Biochemist: What is the starting design, and how does it sit? The target is a bacterial DUF433 domain-containing protein: MPARLLYNGSNEDPMPHWQPAAYKEYQWIVADPQLLGGKLAIRGTRLAVSLILECLAGGMTLDDIDQSFDCDFPRQALPEVLKVASEFTDSFHVAA

The binder is an 87-residue minibinder: SINRDIERMVRLFERIRDESPDISPDMRDLLEIMINNHRRVARSDLSDAEKRRQLRKSLNLMVRRLAREGSRRDLEEYMRIARAILQ

Structure prediction before any mutation:
Amino acid sequence: MPARLLYNGSNEDPMPHWQPAAYKEYQWIVADPQLLGGKLAIRGTRLAVSLILECLAGGMTLDDIDQSFDCDFPRQALPEVLKVASEFTDSFHVAA
Amino acid sequence: SINRDIERMVRLFERIRDESPDISPDMRDLLEIMINNHRRVARSDLSDAEKRRQLRKSLNLMVRRLAREGSRRDLEEYMRIARAILQ
């Protein structure tokens, strides 16, 4: 069976003609210049990784995120959100 | 009812989306999400108290975004409407 999945299968408007490229080997993190100006995003959504981190830093739970954005945030994406943020900060350091 | 204030917020979000020349692509997307969610809540059969509860956290999130990316006038108008919704 081809791996070309409908992005959200609920109606025609959310189904893109393209699928954004996976970021590195992540299953749930995508990057595409045509999606959110190229920001890292959660696969199957229009939610930026940075937005999710901002929500969590503000004390929102994943249920709060679902309610606030009227979405079904894929819980399996959360470890990858944190892992990609960890990679980003680990590779950055100030000059001595 | 709270629906009048929610609809005022939708109009503010639409104005910012449509009339702010320098908003980032992700801010534009966030405004679309907020418009759609506010409309969904306003059109629901939920009580005013439940509508308020559903909007509270996203309204608090938007304060930080508008403080960073929005004009002072838009932030002040947003705060007035949000206060009316959350009272």

Structural biologist: All structures and binding outcomes here are computed predictions, not measurements. The binder engages through helices 2 and 3. Its Leu30, Ile33 and Met34 gather around target Phe69, and its Leu61 lies against target Glu54 and Cys55. Around them, binder aspartates pair with target Lys39 and Arg46, while basic side chains meet target Glu54, Asp64 and Asp70. This is our initial working design, the reference for each round until a variant scores above it.

Biochemist: What happens with asparagine in place of Arg65, which forms a salt bridge from helix 3 to target Glu54?

Structural biologist: Predicted affinity decreases sharply. No reliable bound arrangement emerges, so the contacts cannot tell us why.

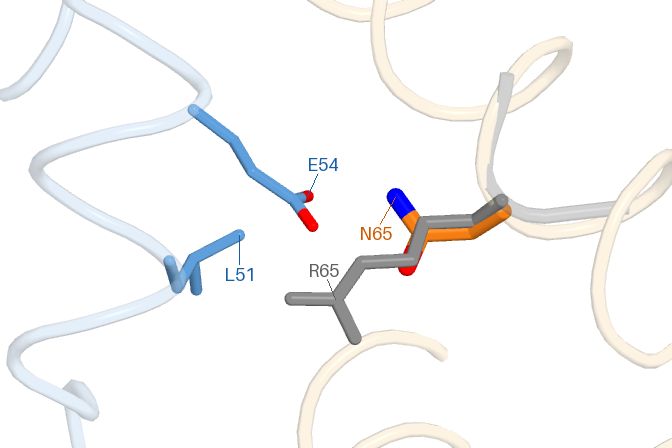
Asparagine in place of Arg65 near target Leu51 and Glu54, with the old side chain gray, the new one orange and target residues blue. Here and below, any dashes link polar atoms that lie close in one sampled model; the text counts only contacts that most of the models share.

Biochemist: And valine in place of that same Arg65?

Structural biologist: It scores about level with the working design and is not kept. Val65 has no lasting target contact, but binder Arg64 picks up a salt bridge and a backbone hydrogen bond to target Glu54, which may compensate.

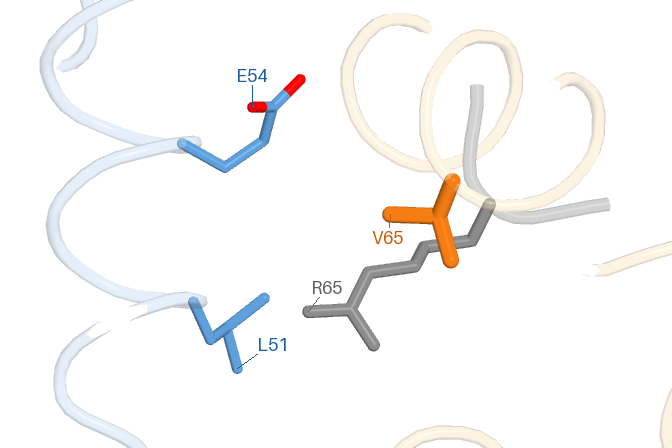
Valine in place of Arg65, with target Leu51 and Glu54.

Biochemist: Binder Lys57, on helix 3, rests against target Met60 and pairs with target Asp64. What about isoleucine in its place?

Structural biologist: That is predicted to weaken binding greatly. The binder's placement becomes uncertain, leaving the cause unresolved.

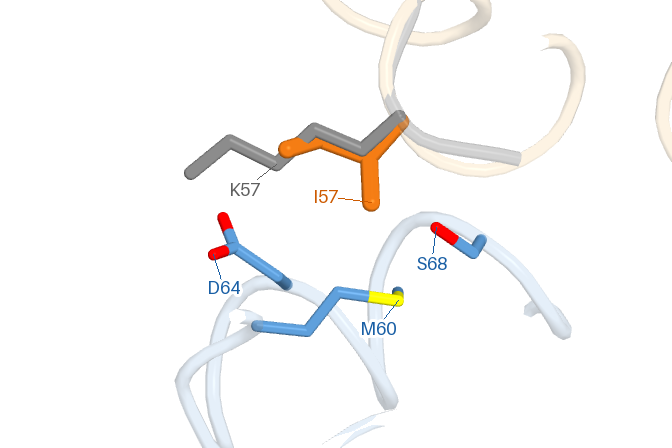
Isoleucine in place of Lys57, overlaid on the earlier pose, with target Met60, Asp64 and Ser68.

Biochemist: How about methionine in place of Pro25, which touches target Gly37 from helix 2?

Structural biologist: Predicted affinity is essentially unchanged, and proline stays. Methionine finds no stable partner, suggesting that this loop contact contributes little by itself.

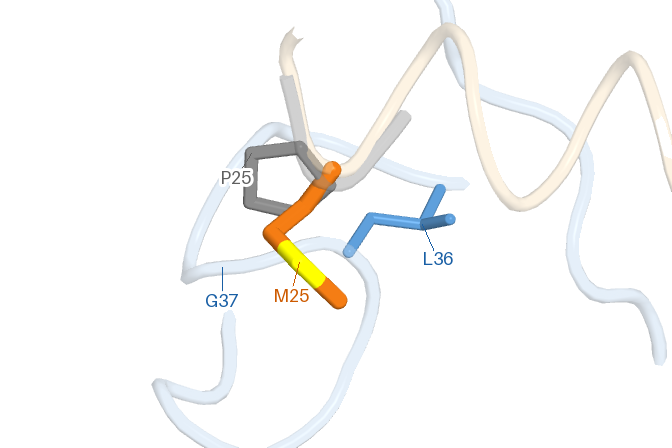
Methionine in place of Pro25, with target Leu36 and Gly37.

Biochemist: Further along helix 2, Ile33 leans on target Phe69. What does tyrosine in its place do?

Structural biologist: The modelled interaction gets much stronger, and Tyr33 enters the working design. It keeps target Phe69 and also reaches target Leu47. Meanwhile, binder Asn37 trades its hydrogen bonds to the target backbone for one to the Gln67 side chain, and binder Lys57 gains contact with target Gly59. A longer side chain with a polar end may suit this spot, though those neighbouring adjustments could also contribute.

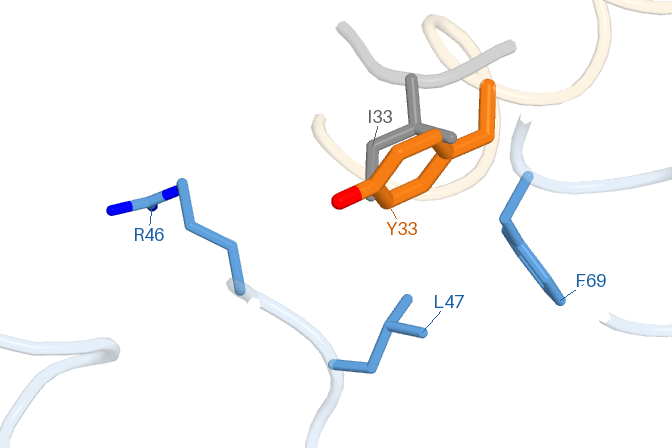
Tyrosine in place of Ile33, with target Arg46, Leu47 and Phe69.

Biochemist: The next round combines serine in place of Lys57 with histidine in place of Arg68. The lysine contacts target Gly59, Met60 and Asp64, and the arginine pairs with target Glu54.

Structural biologist: The variant scores far below the working design, and no dependable pose is found. Both edits remove positive charge from helix 3, opposite acidic target residues, but neither that change nor either edit alone can be established as the cause.

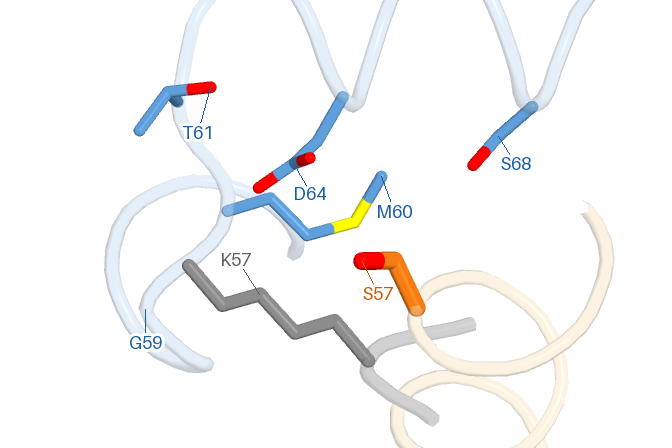
Serine in place of Lys57, with target Gly59, Met60, Asp64 and Ser68.

Biochemist: What about leucine in place of Asn37 together with alanine in place of Ser58? Asn37 hydrogen-bonds to target Gln67 and touches target Ser68, which binder Ser58 only grazes.

Structural biologist: The pair is expected to reduce affinity. Leu37 still meets target Ser68 but cannot make the hydrogen bond, Ala58 remains peripheral, and binder Met34 loses target Phe69. The missing polar link is a plausible cause, although the edits are not separated.

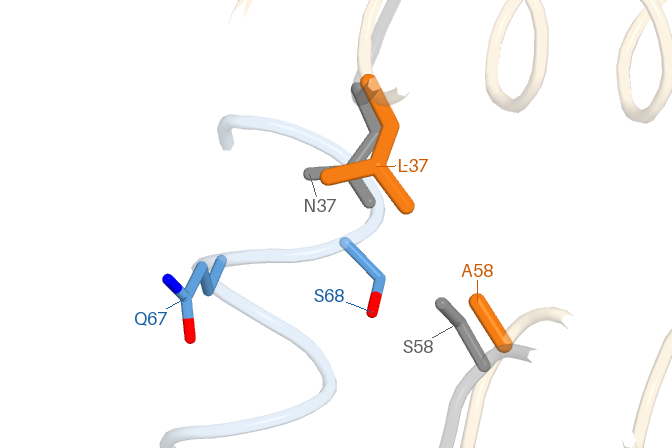
Leucine in place of Asn37 and alanine in place of Ser58, with target Gln67 and Ser68.

Biochemist: On helix 2, Asp29 forms a salt bridge with target Arg46. How does threonine fare in its place?

Structural biologist: Predicted affinity increases, and the edit is carried forward. Thr29 hydrogen-bonds to target Arg46 and nestles against target Leu36, while binder Pro25, Leu30 and Tyr33 gain packing contacts. Having both a hydroxyl and a methyl group probably suits this partly polar, partly greasy patch.

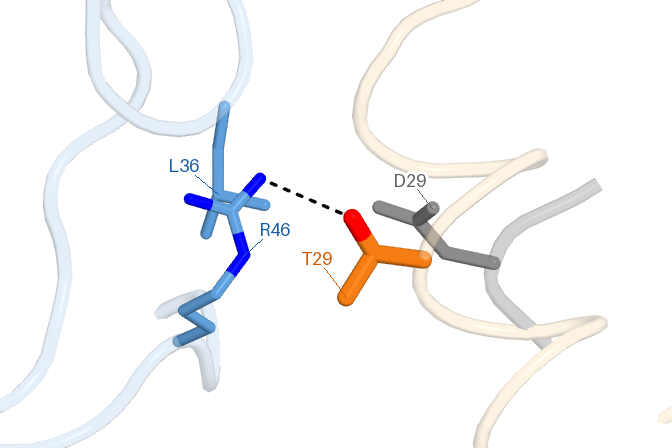
Threonine in place of Asp29, with target Leu36 and Arg46.

Biochemist: Now take proline in place of Lys57 and methionine in place of Leu61. The lysine still contacts target Gly59, Met60 and Asp64, and the leucine touches target Leu51, Glu54 and Cys55.

Structural biologist: Together they are predicted to strengthen binding, so both join the working design. Pro57 sits against target Met60 and Asp64 without a salt bridge, and Met61 spans target Leu51, Cys55 and Met60. Better hydrophobic fit may outweigh the lost charge pair and proline's usual cost in a helix. Neither edit can take the credit alone.

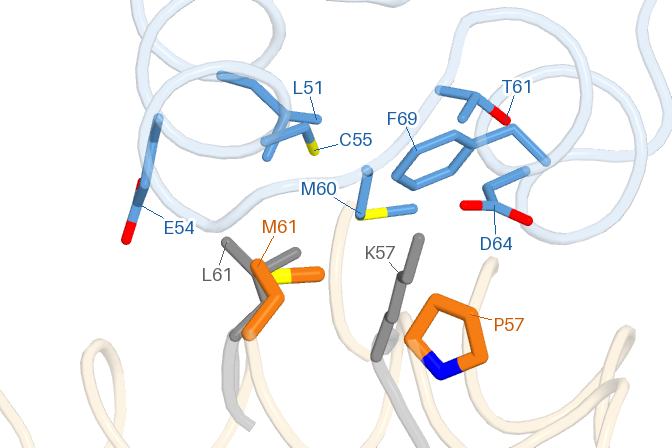
Proline in place of Lys57 and methionine in place of Leu61, with target Leu51, Cys55, Met60 and Asp64.

Biochemist: What follows from leucine in place of Asp26 plus alanine in place of Arg64? Asp26, on helix 2, pairs with target Lys39, while Arg64, on helix 3, just brushes target Gly58.

Structural biologist: The modelled interaction gets much weaker. The binder shifts, putting Leu26 against target Glu54 and Cys55, with Ala64 making no persistent contact. Binder Pro25 leaves its target loop, and binder Thr29 loses its hydrogen bond to target Arg46. The aspartate may help hold the binder in register, though losing the arginine could matter too.

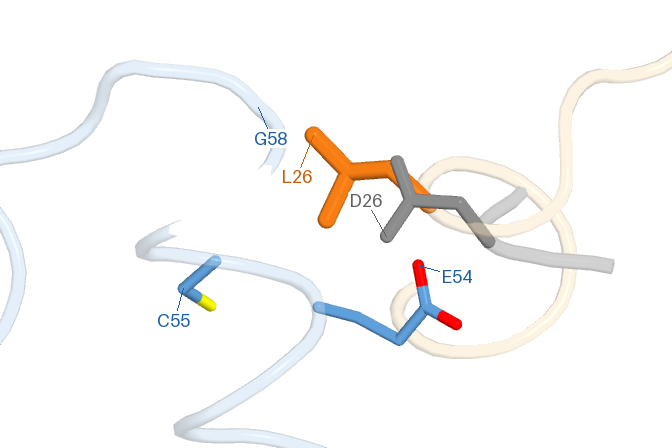
Leucine in place of Asp26, with the old binder overlaid on the new pose beside target Glu54, Cys55 and Gly58.

Biochemist: And tyrosine in place of Arg68, a salt-bridge partner of target Glu54?

Structural biologist: It scores below the working design. Tyr68 does not settle on the target, so the charge pair seems to be lost with nothing in return.

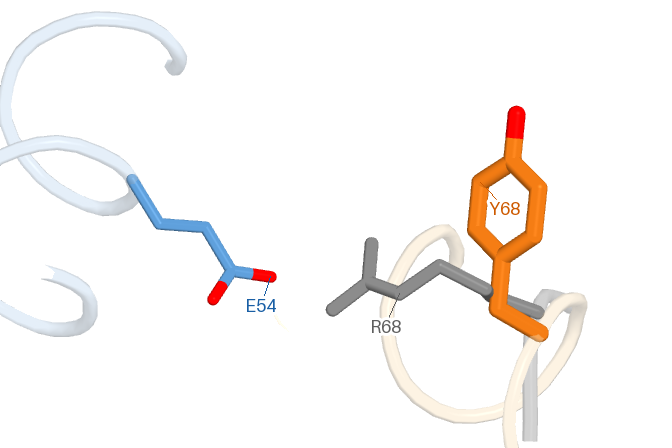
Tyrosine in place of Arg68, with target Glu54.

Biochemist: What about aspartate in place of Asn37, which hydrogen-bonds to target Gln67 and rests on target Ser68?

Structural biologist: That is expected to reduce affinity greatly. Asp37 keeps the Ser68 contact but loses the hydrogen bond, and binder Arg40 parts from target Asp70. The added negative charge may distract that arginine and sit poorly near an acidic target loop.

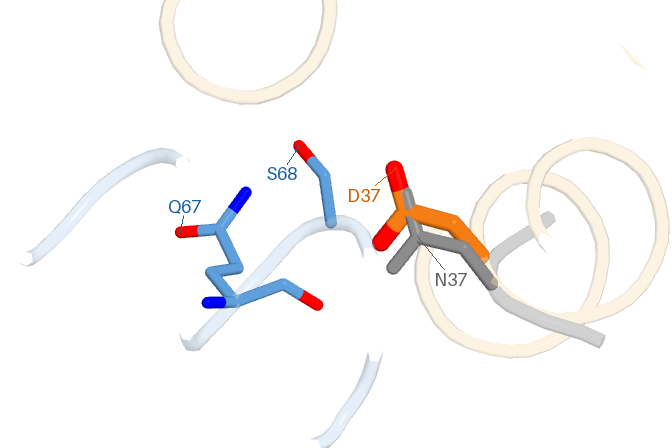
Aspartate in place of Asn37, with target Gln67 and Ser68.

Biochemist: Arg40 itself, on helix 2, pairs with target Asp70 and hydrogen-bonds to the backbone of target Gln67. What if glutamate takes its place?

Structural biologist: Predicted affinity decreases steeply. Both links disappear, and Glu40 lies close to target Asp70, where the like charges probably repel.

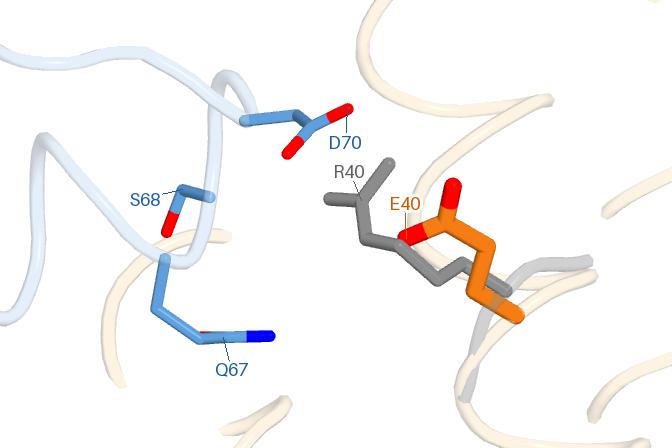
Glutamate in place of Arg40, with target Gln67, Ser68 and Asp70.

Biochemist: Binder Pro25 now lies against target Leu36 and Gly37. How does arginine do in its place?

Structural biologist: The modelled interaction gets weaker. Arg25 only skims those residues, binder Thr29 loses target Leu36 and Arg46, and binder Leu30 loses target Leu51. The cost appears to come from unsettling the neighbours.

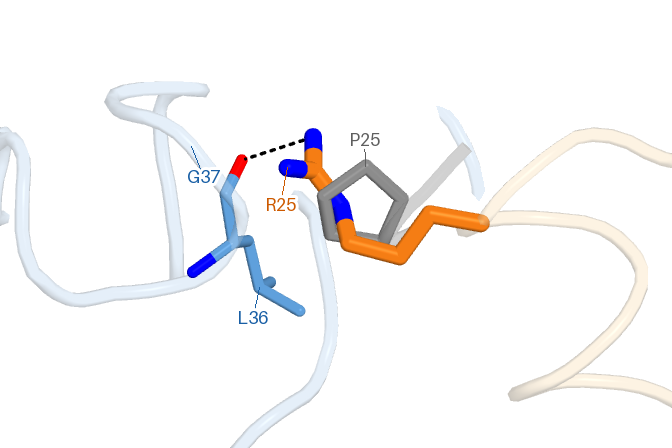
Arginine in place of Pro25, with target Leu36 and Gly37.

Biochemist: And valine in place of Arg40, the partner of target Gln67 and Asp70?

Structural biologist: It is predicted to weaken binding, though less than glutamate. Val40 makes no sustained contact. That fits the idea that losing an attraction is costly and replacing it with repulsion is costlier.

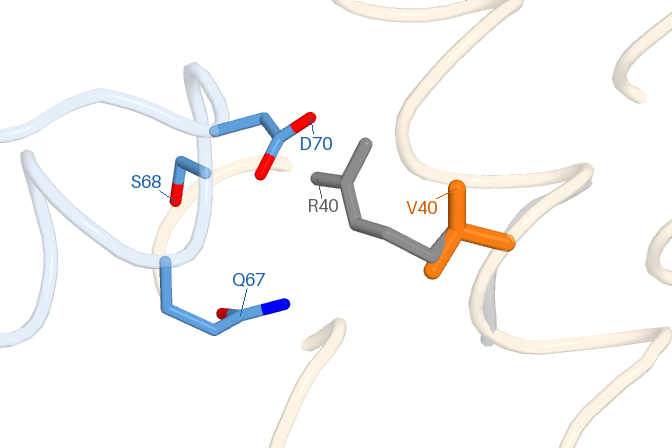
Valine in place of Arg40, with target Gln67, Ser68 and Asp70.

Biochemist: In the current working design, Arg65 still pairs with target Glu54. What does asparagine in its place do here?

Structural biologist: Once again the variant scores far below the working design. There is no trustworthy pose from which to read a reason.

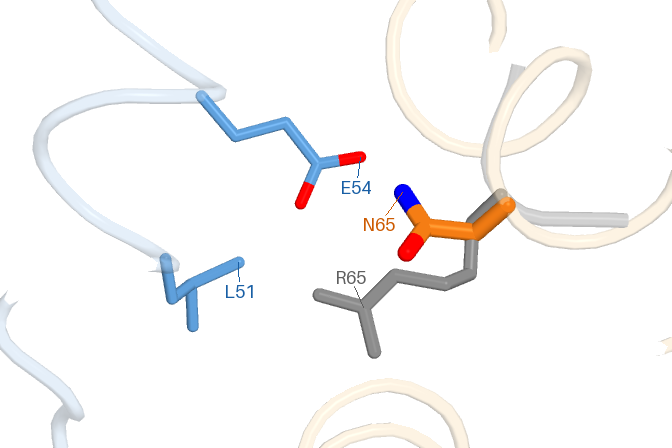
Asparagine in place of Arg65, overlaid on the earlier pose, with target Leu51 and Glu54.

Biochemist: And valine in place of Arg65 in this background?

Structural biologist: Predicted affinity holds about steady, and arginine stays. Val65 hardly reaches target Glu54, but binder Arg64 again steps in. Valine may be tolerated because of that handover, though the contacts do not explain why asparagine differs.

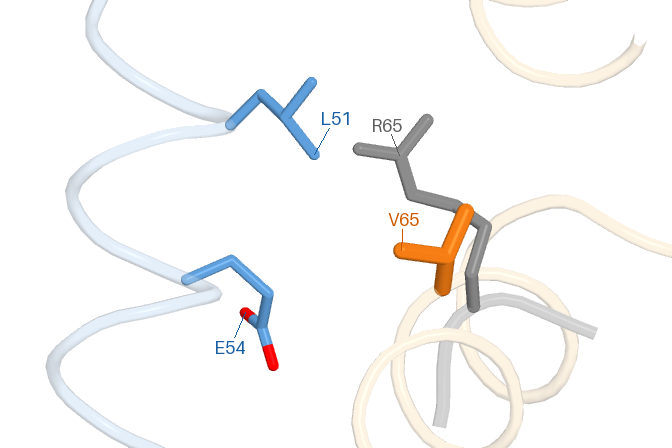
Valine in place of Arg65, with target Leu51 and Glu54.

Biochemist: What about glutamine in place of Tyr33, which now touches target Arg46, Leu47 and Phe69?

Structural biologist: The two score about the same, so tyrosine is retained. Gln33 keeps only target Phe69. This suggests that the aromatic ring and its wider packing are dispensable here, and that length with a polar tip may matter more.

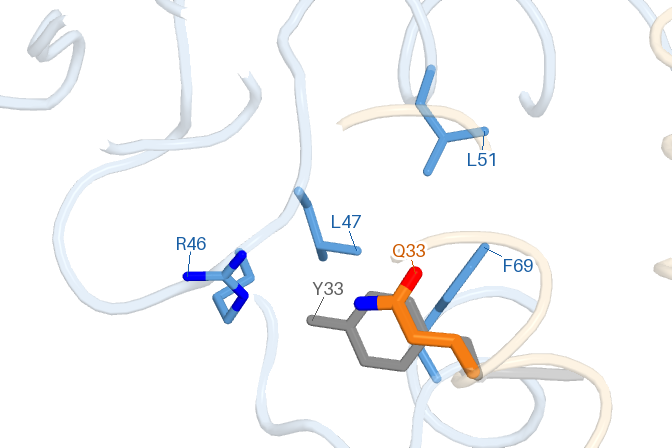
Glutamine in place of Tyr33, with target Arg46, Leu47, Leu51 and Phe69.

Biochemist: What happens with histidine in place of Tyr78, a helix 4 residue with no regular target contact?

Structural biologist: It is expected to enhance affinity and is kept. His78 also stays off the target. Elsewhere, binder Tyr33 gains packing and a hydrogen bond with target Asp72, and binder Thr29 packs against target Arg46 instead of Leu36, while contacts from binder Pro25 to target Gly37 and binder Asn37 to target Ser68 lapse. The effect is presumably indirect, and the contacts do not show how it arises.

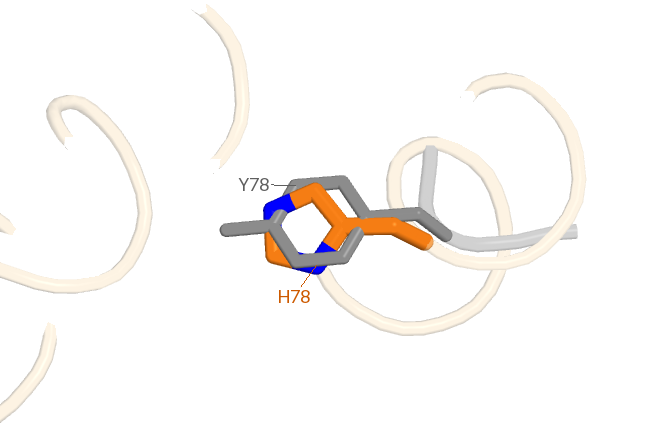
Histidine in place of Tyr78, with no target residue near enough to draw.

Biochemist: Which design ranks highest overall?

Structural biologist: The one carrying Thr29, Tyr33, Pro57, Met61 and His78, whose predicted affinity is far above that of the start: SINRDIERMVRLFERIRDESPDISPDMRTLLEYMINNHRRVARSDLSDAEKRRQLRPSLNMMVRRLAREGSRRDLEEHMRIARAILQ

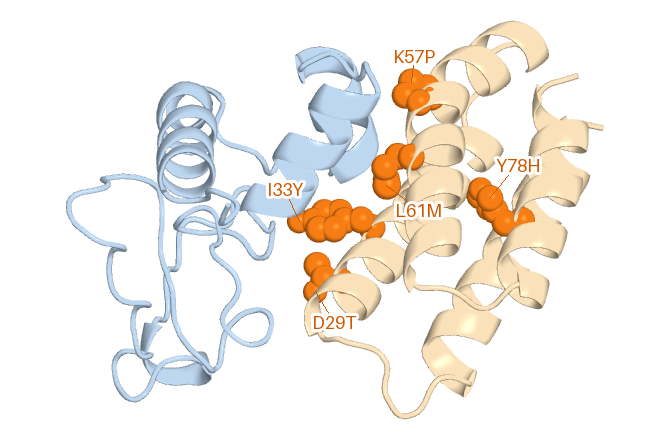
The whole final complex, with the target pale blue, the binder pale orange and side chains that differ from the start as orange spheres.

Biochemist: So what does this target want from a binder?

Structural biologist: The predictions favor a hydrophobic centre, with binder Leu30 and Met34 around target Phe69, and the Pro57 and Met61 combination against target Met60. Beside it, they prefer polar groups: threonine at binder position 29 for target Arg46, tyrosine or glutamine at 33 beside target Phe69, and asparagine at 37 for target Gln67. At the rim they favor complementary charges, with binder Asp26 facing target Lys39, binder Arg40 facing target Asp70, and binder Arg65 and Arg68 facing target Glu54. Valine is tolerated at 65, apparently with help from binder Arg64, and histidine is preferred to tyrosine at 78, away from the interface.

They disfavor acidic side chains at binder positions 37 and 40, giving up the arginine at 40 or 68, and placing arginine at 25, isoleucine at 57 or asparagine at 65.